Interviewer: The site on this Acinetobacter Knr4/Smi1-like domain-containing protein mixes aromatic and sulfur-containing side chains with acids, bases and amides. A binder has to cover the greasy parts while giving the polar ones partners.

The target is MNIQLLHTELLKHCIQFETGLTEYEIEAIEQLFRFHFPPDLKLFLKYGLPVSENEWKFPHWRETLHSDKAKNMLMERLNWPQEGIAFDIKNGFWLDQWGAAPEEISDRLAIFEEHFKTYPQLIPIYSHRYIPATPLENGNPIFSIMQTDIIYYGTDLINYFCNEFNLDKTLFNQLLETPKSIQFWGTLIELNNN

The starting 92-residue minibinder is SGISEDDFDRILEETLHAVRDELKEVAKLNAEYYAEMELEDEDGEPVIATLVIYRNKNGELMANSRVAYEEGGEPEAVYRTIPFSEALEILQ

Predicted structure:
């Protein structure tokens, strides 16, 4: 109901769609990039695949199965959050939870990389907006990701699209009012608030 | 990272000029924006230049510029963030 209505409203706001991803295409993408779509995002992409002229806006998920260029661009987008944090580490960013910072930058990056593997992976939604892949359930928040400058941009997928494209939130039932707490990413948002 | 500050400055200026007309519209609409293009460093090596006009946590429009080599892992990406107003001054 809510996801189907979301597609209707996005169409009214001139968002272009291809036919939705098939279950086979979803599974192939998940295998290729080694993550699982959260269920609400999966349902959204199966109803219709949003597209844009600028492929960095909406991810060209289908094309990643057929084009090395599209695959490589998606890999870069998947790496955008880690890459940005790594750059800030080179410029002095360090979390106490990682322990004492070694003197050598390469040692700092190695420690960060090992910790980062344990954090929820982020999946691009649109431009620099990301949704965590875990927990594997509905209602994960959307983040705006720019290096360590990270903020909430939606409490869940529907709230996010309403914010991004100025949809009428009153059309949707059961919208989350507060975002879930997400490991690590919540810490970074707290740092930005202080 | 293999990119010098001077080469970064050149690539940033080239990126901004390539999308100058779009940035004028972004400024009028107070909107966010994204562009990505392949450019070259001073040695002719291809780089991916990414420009994002975004709102920071205080609601201010910023220009984030990223330069990375096409191969992705080596050398690493370099970033610079400036106020969008400063990016517009570069275009003048």
């Amino acid at each position: 109901m809510n996801i189907q209505l979301l597609h209707t409203e996005l169409l009214k706001h001139c968002i272009q769609f291809e036919t939705g991803l098939t279950e086979y295409e979803i599974e192939a993408i998940e295998q290729l990039f080694r993550f699982h779509f959260p269920p609400d995002l999966k349902l959204f992409l199966k109803y219709g695949l949003p597209v844009s002229e600028n492929e960095w806006k909406f991810p060209h998920w289908r094309e990643t199965l057929h084009s090395d260029k599209a695959k490589n661009m998606l890999m870069e987008r998947l790496n955008w959050p880690q890459e940005g944090i790594a750059f800030d580490i080179k410029n002095g960013f360090w979390l106490d939870q990682w322990g004492a910072a070694p003197e050598e930058i390469s040692d700092r990056l190695a420690i960060f990389e090992e910790h980062f593997k344990t954090y929820p992976q982020l999946i691009p939604i649109y431009s620099h907006r990301y949704i965590p892949a875990t927990p594997l359930e509905n209602g994960n928040p959307i983040f705006s990701i720019m290096q360590t400058d990270i903020i909430y941009y939606g409490t869940d997928l529907i709230n996010y699209f309403c914010n991004e494209f100025n949809l009428d939130k009153t059309l949707f039932n059961q919208l989350l009012e507060t975002p879930k707490s997400i490991q690590f990413w919540g810490t970074l948002i707290e740092l930005n608030n202080n | 990272s293999g990119i010098s500050e001077d080469d970064f400055d050149r690539i940033l200026e080239e990126t901004l000029h390539a999308v100058r007309d779009e940035l004028k519209e972004v400024a009028k609409l107070n909107a966010e924006y994204y562009a990505e293009m392949e450019l070259e460093d001073e040695d002719g090596e291809p780089v991916i230049a990414t420009l994002v006009i975004y709102r920071n946590k205080n609601g201010e429009l910023m220009a984030n510029s990223r330069v990375a080599y096409e191969e992705g892992g080596e050398p690493e990406a370099v970033y610079r963030t400036i106020p969008f107003s400063e990016a517009l001054e570069i275009l003048q």

What are we judging it by?

Designer: Every structure and binding outcome here is a prediction from modelled interfaces, with nothing measured. Each step is compared with the baseline, the best design so far.

Interviewer: Characterise the effect of E70D with V78L in the binder.

Designer: Predicted binding suffers, so neither is kept. Position 70, on the third strand, has no steady target contact with either acid. On the fourth strand, leucine rests against the target's F87 as valine does. The contacts don't explain the loss.

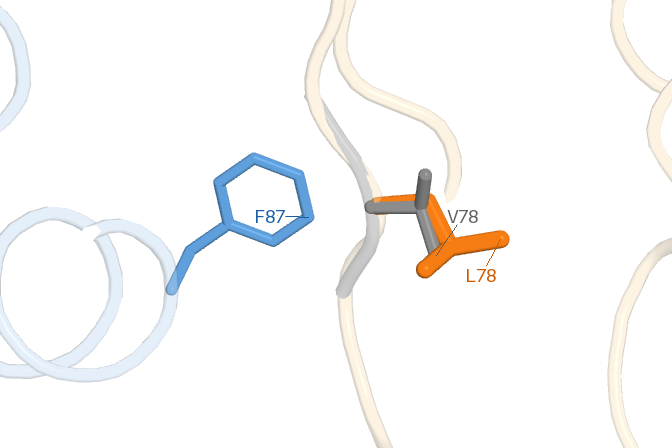
V78L beside target F87, with the old side chain gray, the new one orange and target residues blue, as in all close-ups. Each close-up shows one of several predicted models, with close polar atoms joined by dashes; the description keeps to bonds found in a majority of the models.

Interviewer: Is N64F a favourable replacement?

Designer: No, it is predicted to be very unfavourable, and is dropped. This third-strand asparagine lies against target M146 and hydrogen-bonds to Q147. With phenylalanine, no reliable bound arrangement emerges. The ring cannot make that bond and may be too bulky.

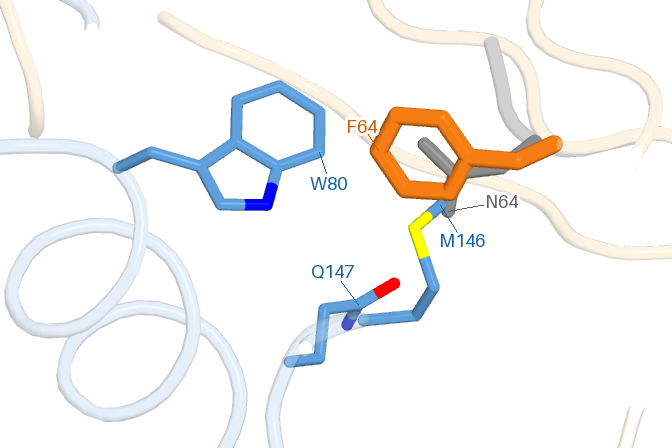
N64F with target W80, M146 and Q147.

Interviewer: Does N56D favour or disfavour binding?

Designer: Neither, as modelled. Amide or acid, this second-strand residue only grazes target D149, perhaps too lightly for charge to matter. Asparagine stays.

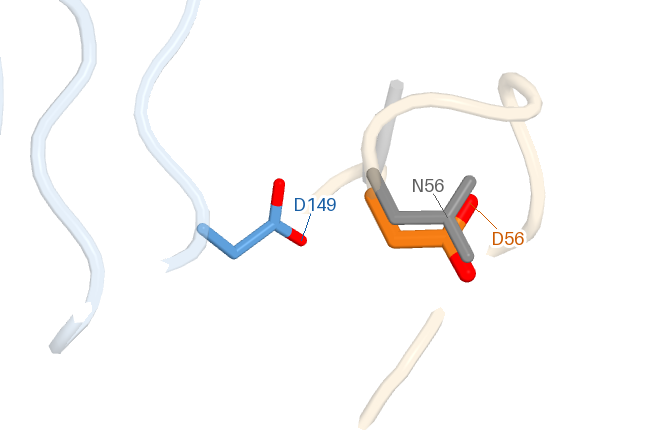
N56D with target D149.

Interviewer: What effect does M62A have?

Designer: Predicted binding is essentially unaltered, and methionine stays. Neither side chain at this third-strand position steadily touches the target. Elsewhere, binder K57 loses its hydrogen bond to the backbone of target N192 and gains contact with D149.

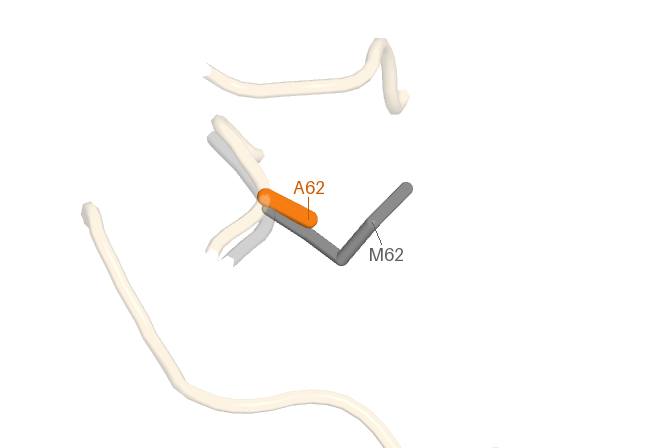
M62A, with no target residue close enough to draw.

Interviewer: Would you call V52L favourable?

Designer: It is computed to be neutral, so valine remains. On the second strand, valine meets target W56 and M146. The longer leucine keeps M146 but exchanges W56 for W80 and H128, apparently an even trade.

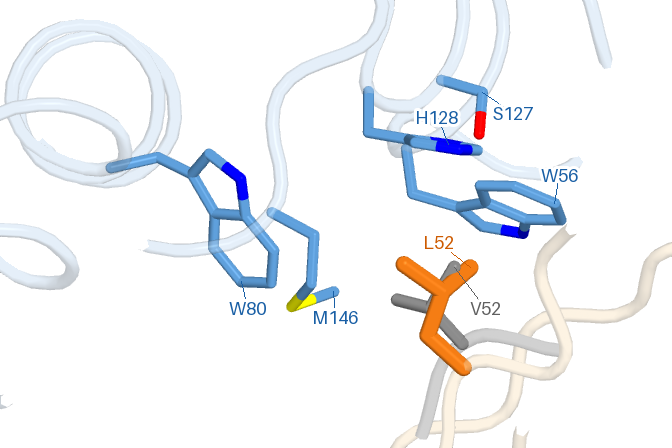
V52L with target W56, W80, S127, H128 and M146.

Interviewer: Comment on whether R55K helps or hinders.

Designer: It is expected to do neither, and isn't kept. Neither base at this second-strand position has a steady target partner. Binder Y34 and K57 stop nestling against target N54 and N192 respectively, at no evident cost.

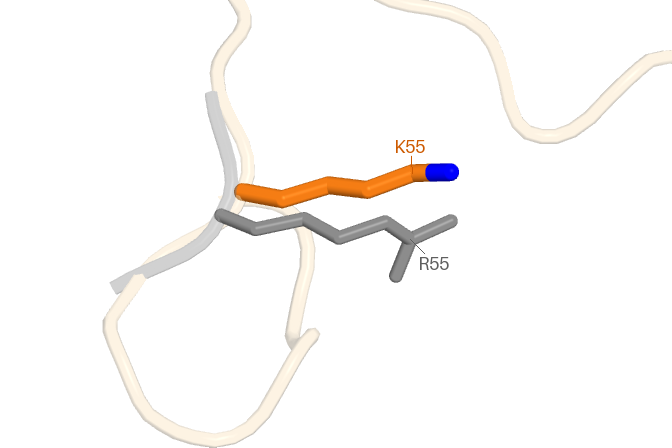
R55K, with no target residue near enough to show.

Interviewer: Characterise V78Y.

Designer: Modelled binding is about the same, so valine stays. Tyrosine also leans on target F87, and its ring finds no additional partner. Since this larger residue is tolerated, size alone seems a poor explanation for the earlier loss involving leucine.

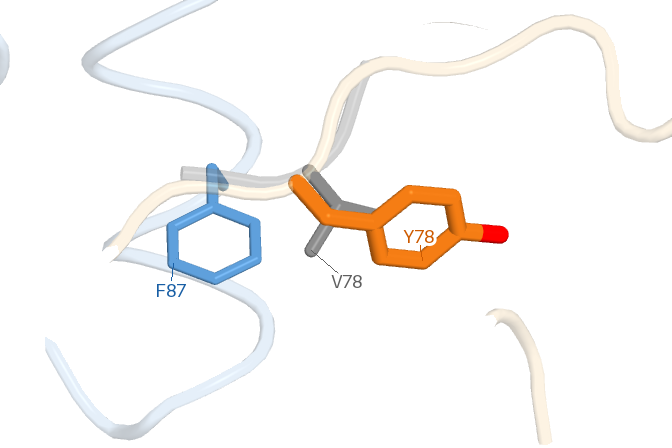
V78Y with target F87.

Interviewer: Is Y34W with E36Q favourable?

Designer: The pair is predicted to be neutral and is set aside. Both sit on the first strand. Tyrosine touches target N54 and W56, with a backbone hydrogen bond to N54. Tryptophan gives up N54, keeps W56 and reaches W80. Glutamine removes a negative charge near target E76, and both touches and hydrogen-bonds to W56. Gains and losses may cancel.

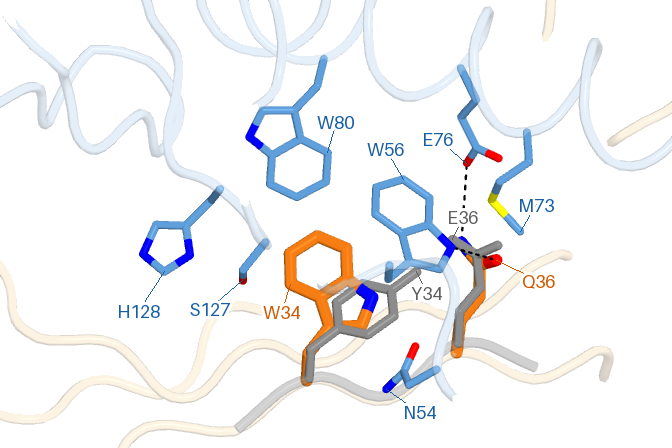
Y34W and E36Q with target residues including N54, W56, E76 and W80.

Interviewer: Do E32Y and E36L together favour binding?

Designer: They neither favour nor disfavour it in the prediction, so both glutamates stay. Binder E32, in a loop, forms a salt bridge with target R129 but also lies near the acidic E164. Tyrosine only brushes both, shedding an attraction and a repulsion together. Leucine at 36 trades the like-charge pairing with target E76 for contact with M73.

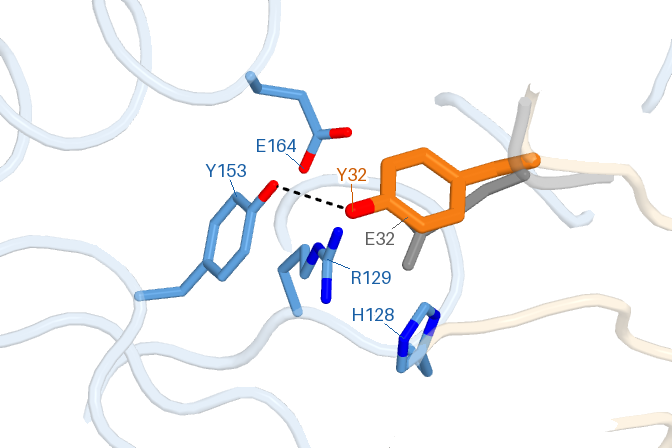
E32Y with target H128, R129, Y153 and E164.

Interviewer: What is the effect of E36N alone?

Designer: Computed binding hardly changes, and glutamate stays. Asparagine removes the charge near target E76 and just skims M73. None of the three uncharged replacements has come with a gain, suggesting that this repulsion costs little.

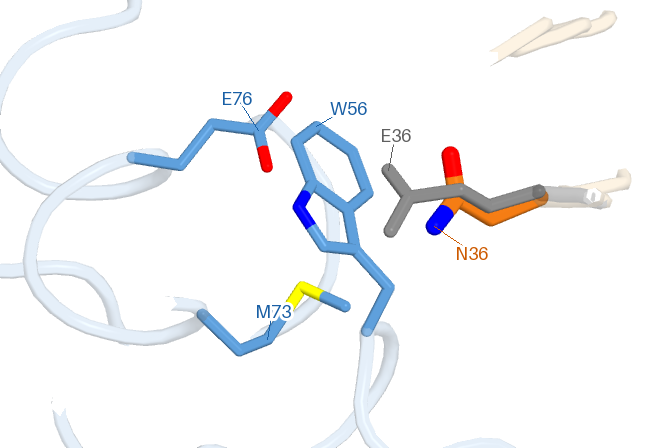
E36N with target W56, M73 and E76.

Interviewer: Could you say whether G72N is favourable?

Designer: Yes, it is predicted to be favourable, and it joins the baseline. Neither residue in this binder loop holds a steady target contact, so the contacts offer no explanation. Replacing flexible glycine might influence the loop's shape, but that is conjecture.

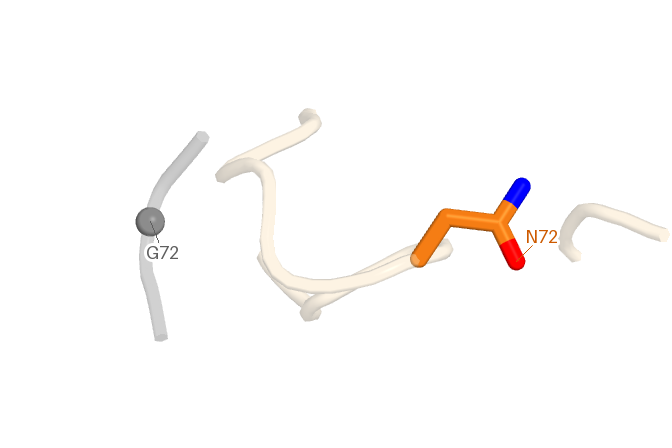
G72N, with the old binder laid onto the new pose and no target residue close enough to draw.

Interviewer: On this baseline, does N56D favour or disfavour binding?

Designer: Again neither, as modelled. Asparagine grazes target D149, while aspartate now puts a like charge close to it. Any repulsion seems minor, and asparagine stays.

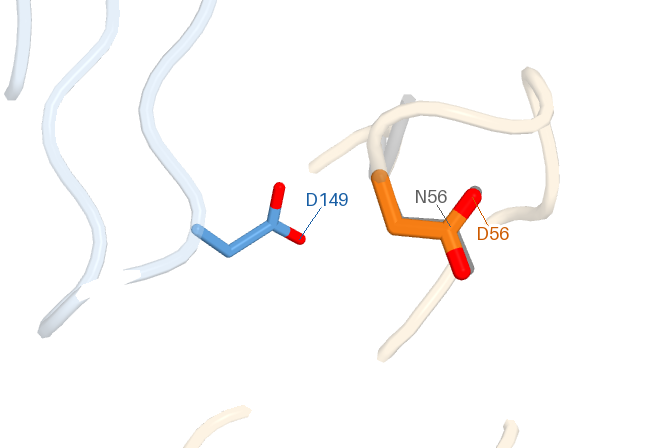
N56D on the G72N baseline, with target D149.

Interviewer: Characterise Y34K with Y54M.

Designer: Predicted binding suffers, and both are dropped. In this baseline, binder Y34 touches target W56 and M73 and makes the backbone bond to N54. Lysine retains only W56. On the second strand, methionine meets target H128 and M146 as tyrosine does.

Other contacts shift too. Binder V52 trades target M146 for H128, binder M62 and T81 reach M146, and binder R66 stops lying against target E76 and W80. Losing two rings may loosen the fit, but neither replacement can be blamed individually.

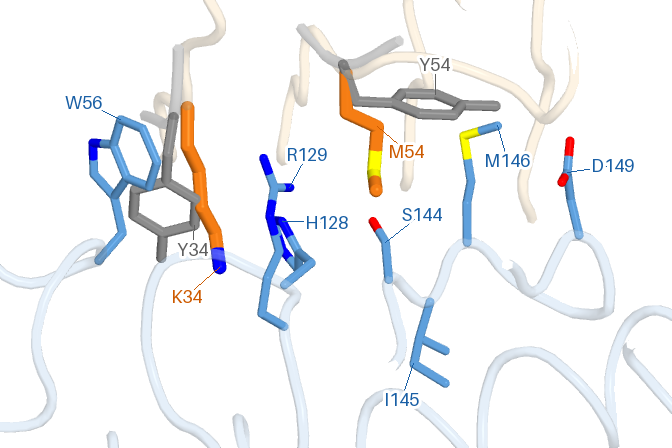
Y54M and Y34K with target residues including W56, H128 and M146.

Interviewer: Is V26A with Y34H favourable?

Designer: Yes, by prediction, and both enter the baseline. Position 26, in the first helix, has no steady target contact before or after. Histidine keeps the backbone bond to target N54 and the contact with W56, but loses M73, while binder R66 stops resting on target E76. No added contact explains the gain, and the credit cannot be divided.

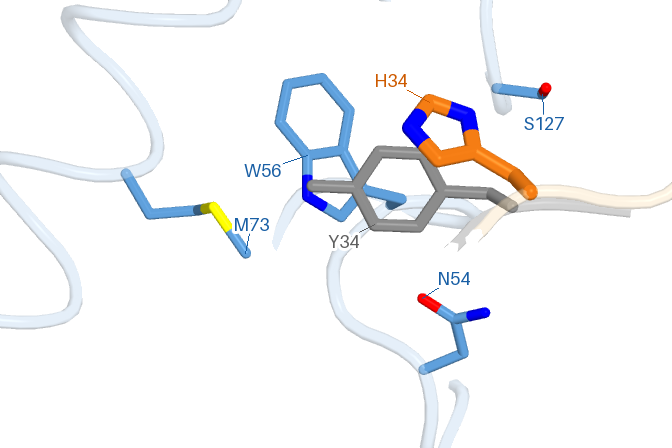
Y34H with target N54, W56, M73 and S127.

Interviewer: Comment on H34R with Y79K.

Designer: They strongly disfavour modelled binding and are dropped. Arginine keeps target W56 but loses the backbone bond to N54. Binder Y79, on the fourth strand, hydrogen-bonds to target E83 and covers E83, G84, F87 and Q147. Lysine forms a salt bridge with E83 and still touches F87 and Q147, but leaves G84. Binder V78 also loses target F87. A flexible chain may fit this helix less well than a flat ring, though either replacement could be responsible.

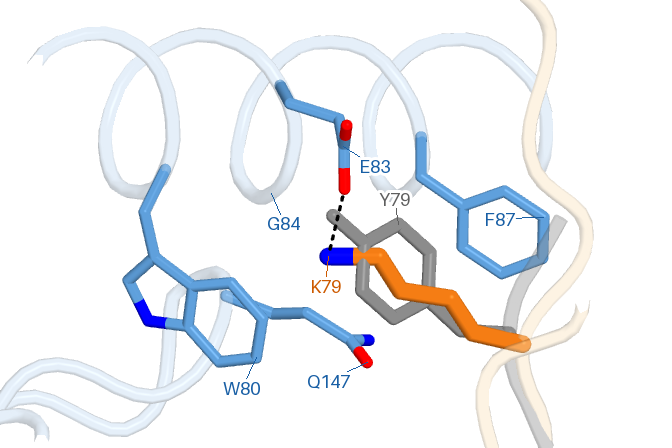
Y79K with target W80, E83, G84, F87 and Q147.

Interviewer: Which design is best overall?

Designer: The one carrying V26A, Y34H and G72N. Its predicted binding is far better than the start's, and its interface is modelled with confidence.

Its sequence is SGISEDDFDRILEETLHAVRDELKEAAKLNAEYHAEMELEDEDGEPVIATLVIYRNKNGELMANSRVAYEENGEPEAVYRTIPFSEALEILQ

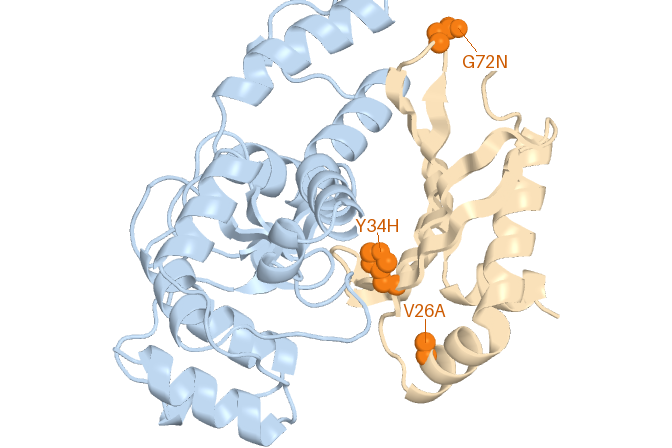
The final complex, with the target pale blue, the binder pale orange and side chains that differ from the start as orange spheres.

Interviewer: What does this target want from a binder?

Designer: The predictions favour strands that offer both nonpolar cover and polar partners. Binder V52, Y54 and N64 surround target M146, with N64's small amide bonding to Q147. Binder V78 and Y79 cover target F87, and the tyrosine also bonds to E83. At binder position 34, the better-scoring designs place a ring against target W56, with histidine in the best.

Around these, binder R66 pairs with target E76 and E83, binder E76 with target K90, and binder E32 with target R129, although that last pair appears dispensable. Away from the interface, the predictions favour N72, and A26 in company with H34.

They argue against a bulky ring at binder position 64. They also caution against long basic side chains at 34 or 79 and against the E70D and V78L pair, though those replacements appear only in combinations. Simply removing like-charge neighbours brings no predicted gain.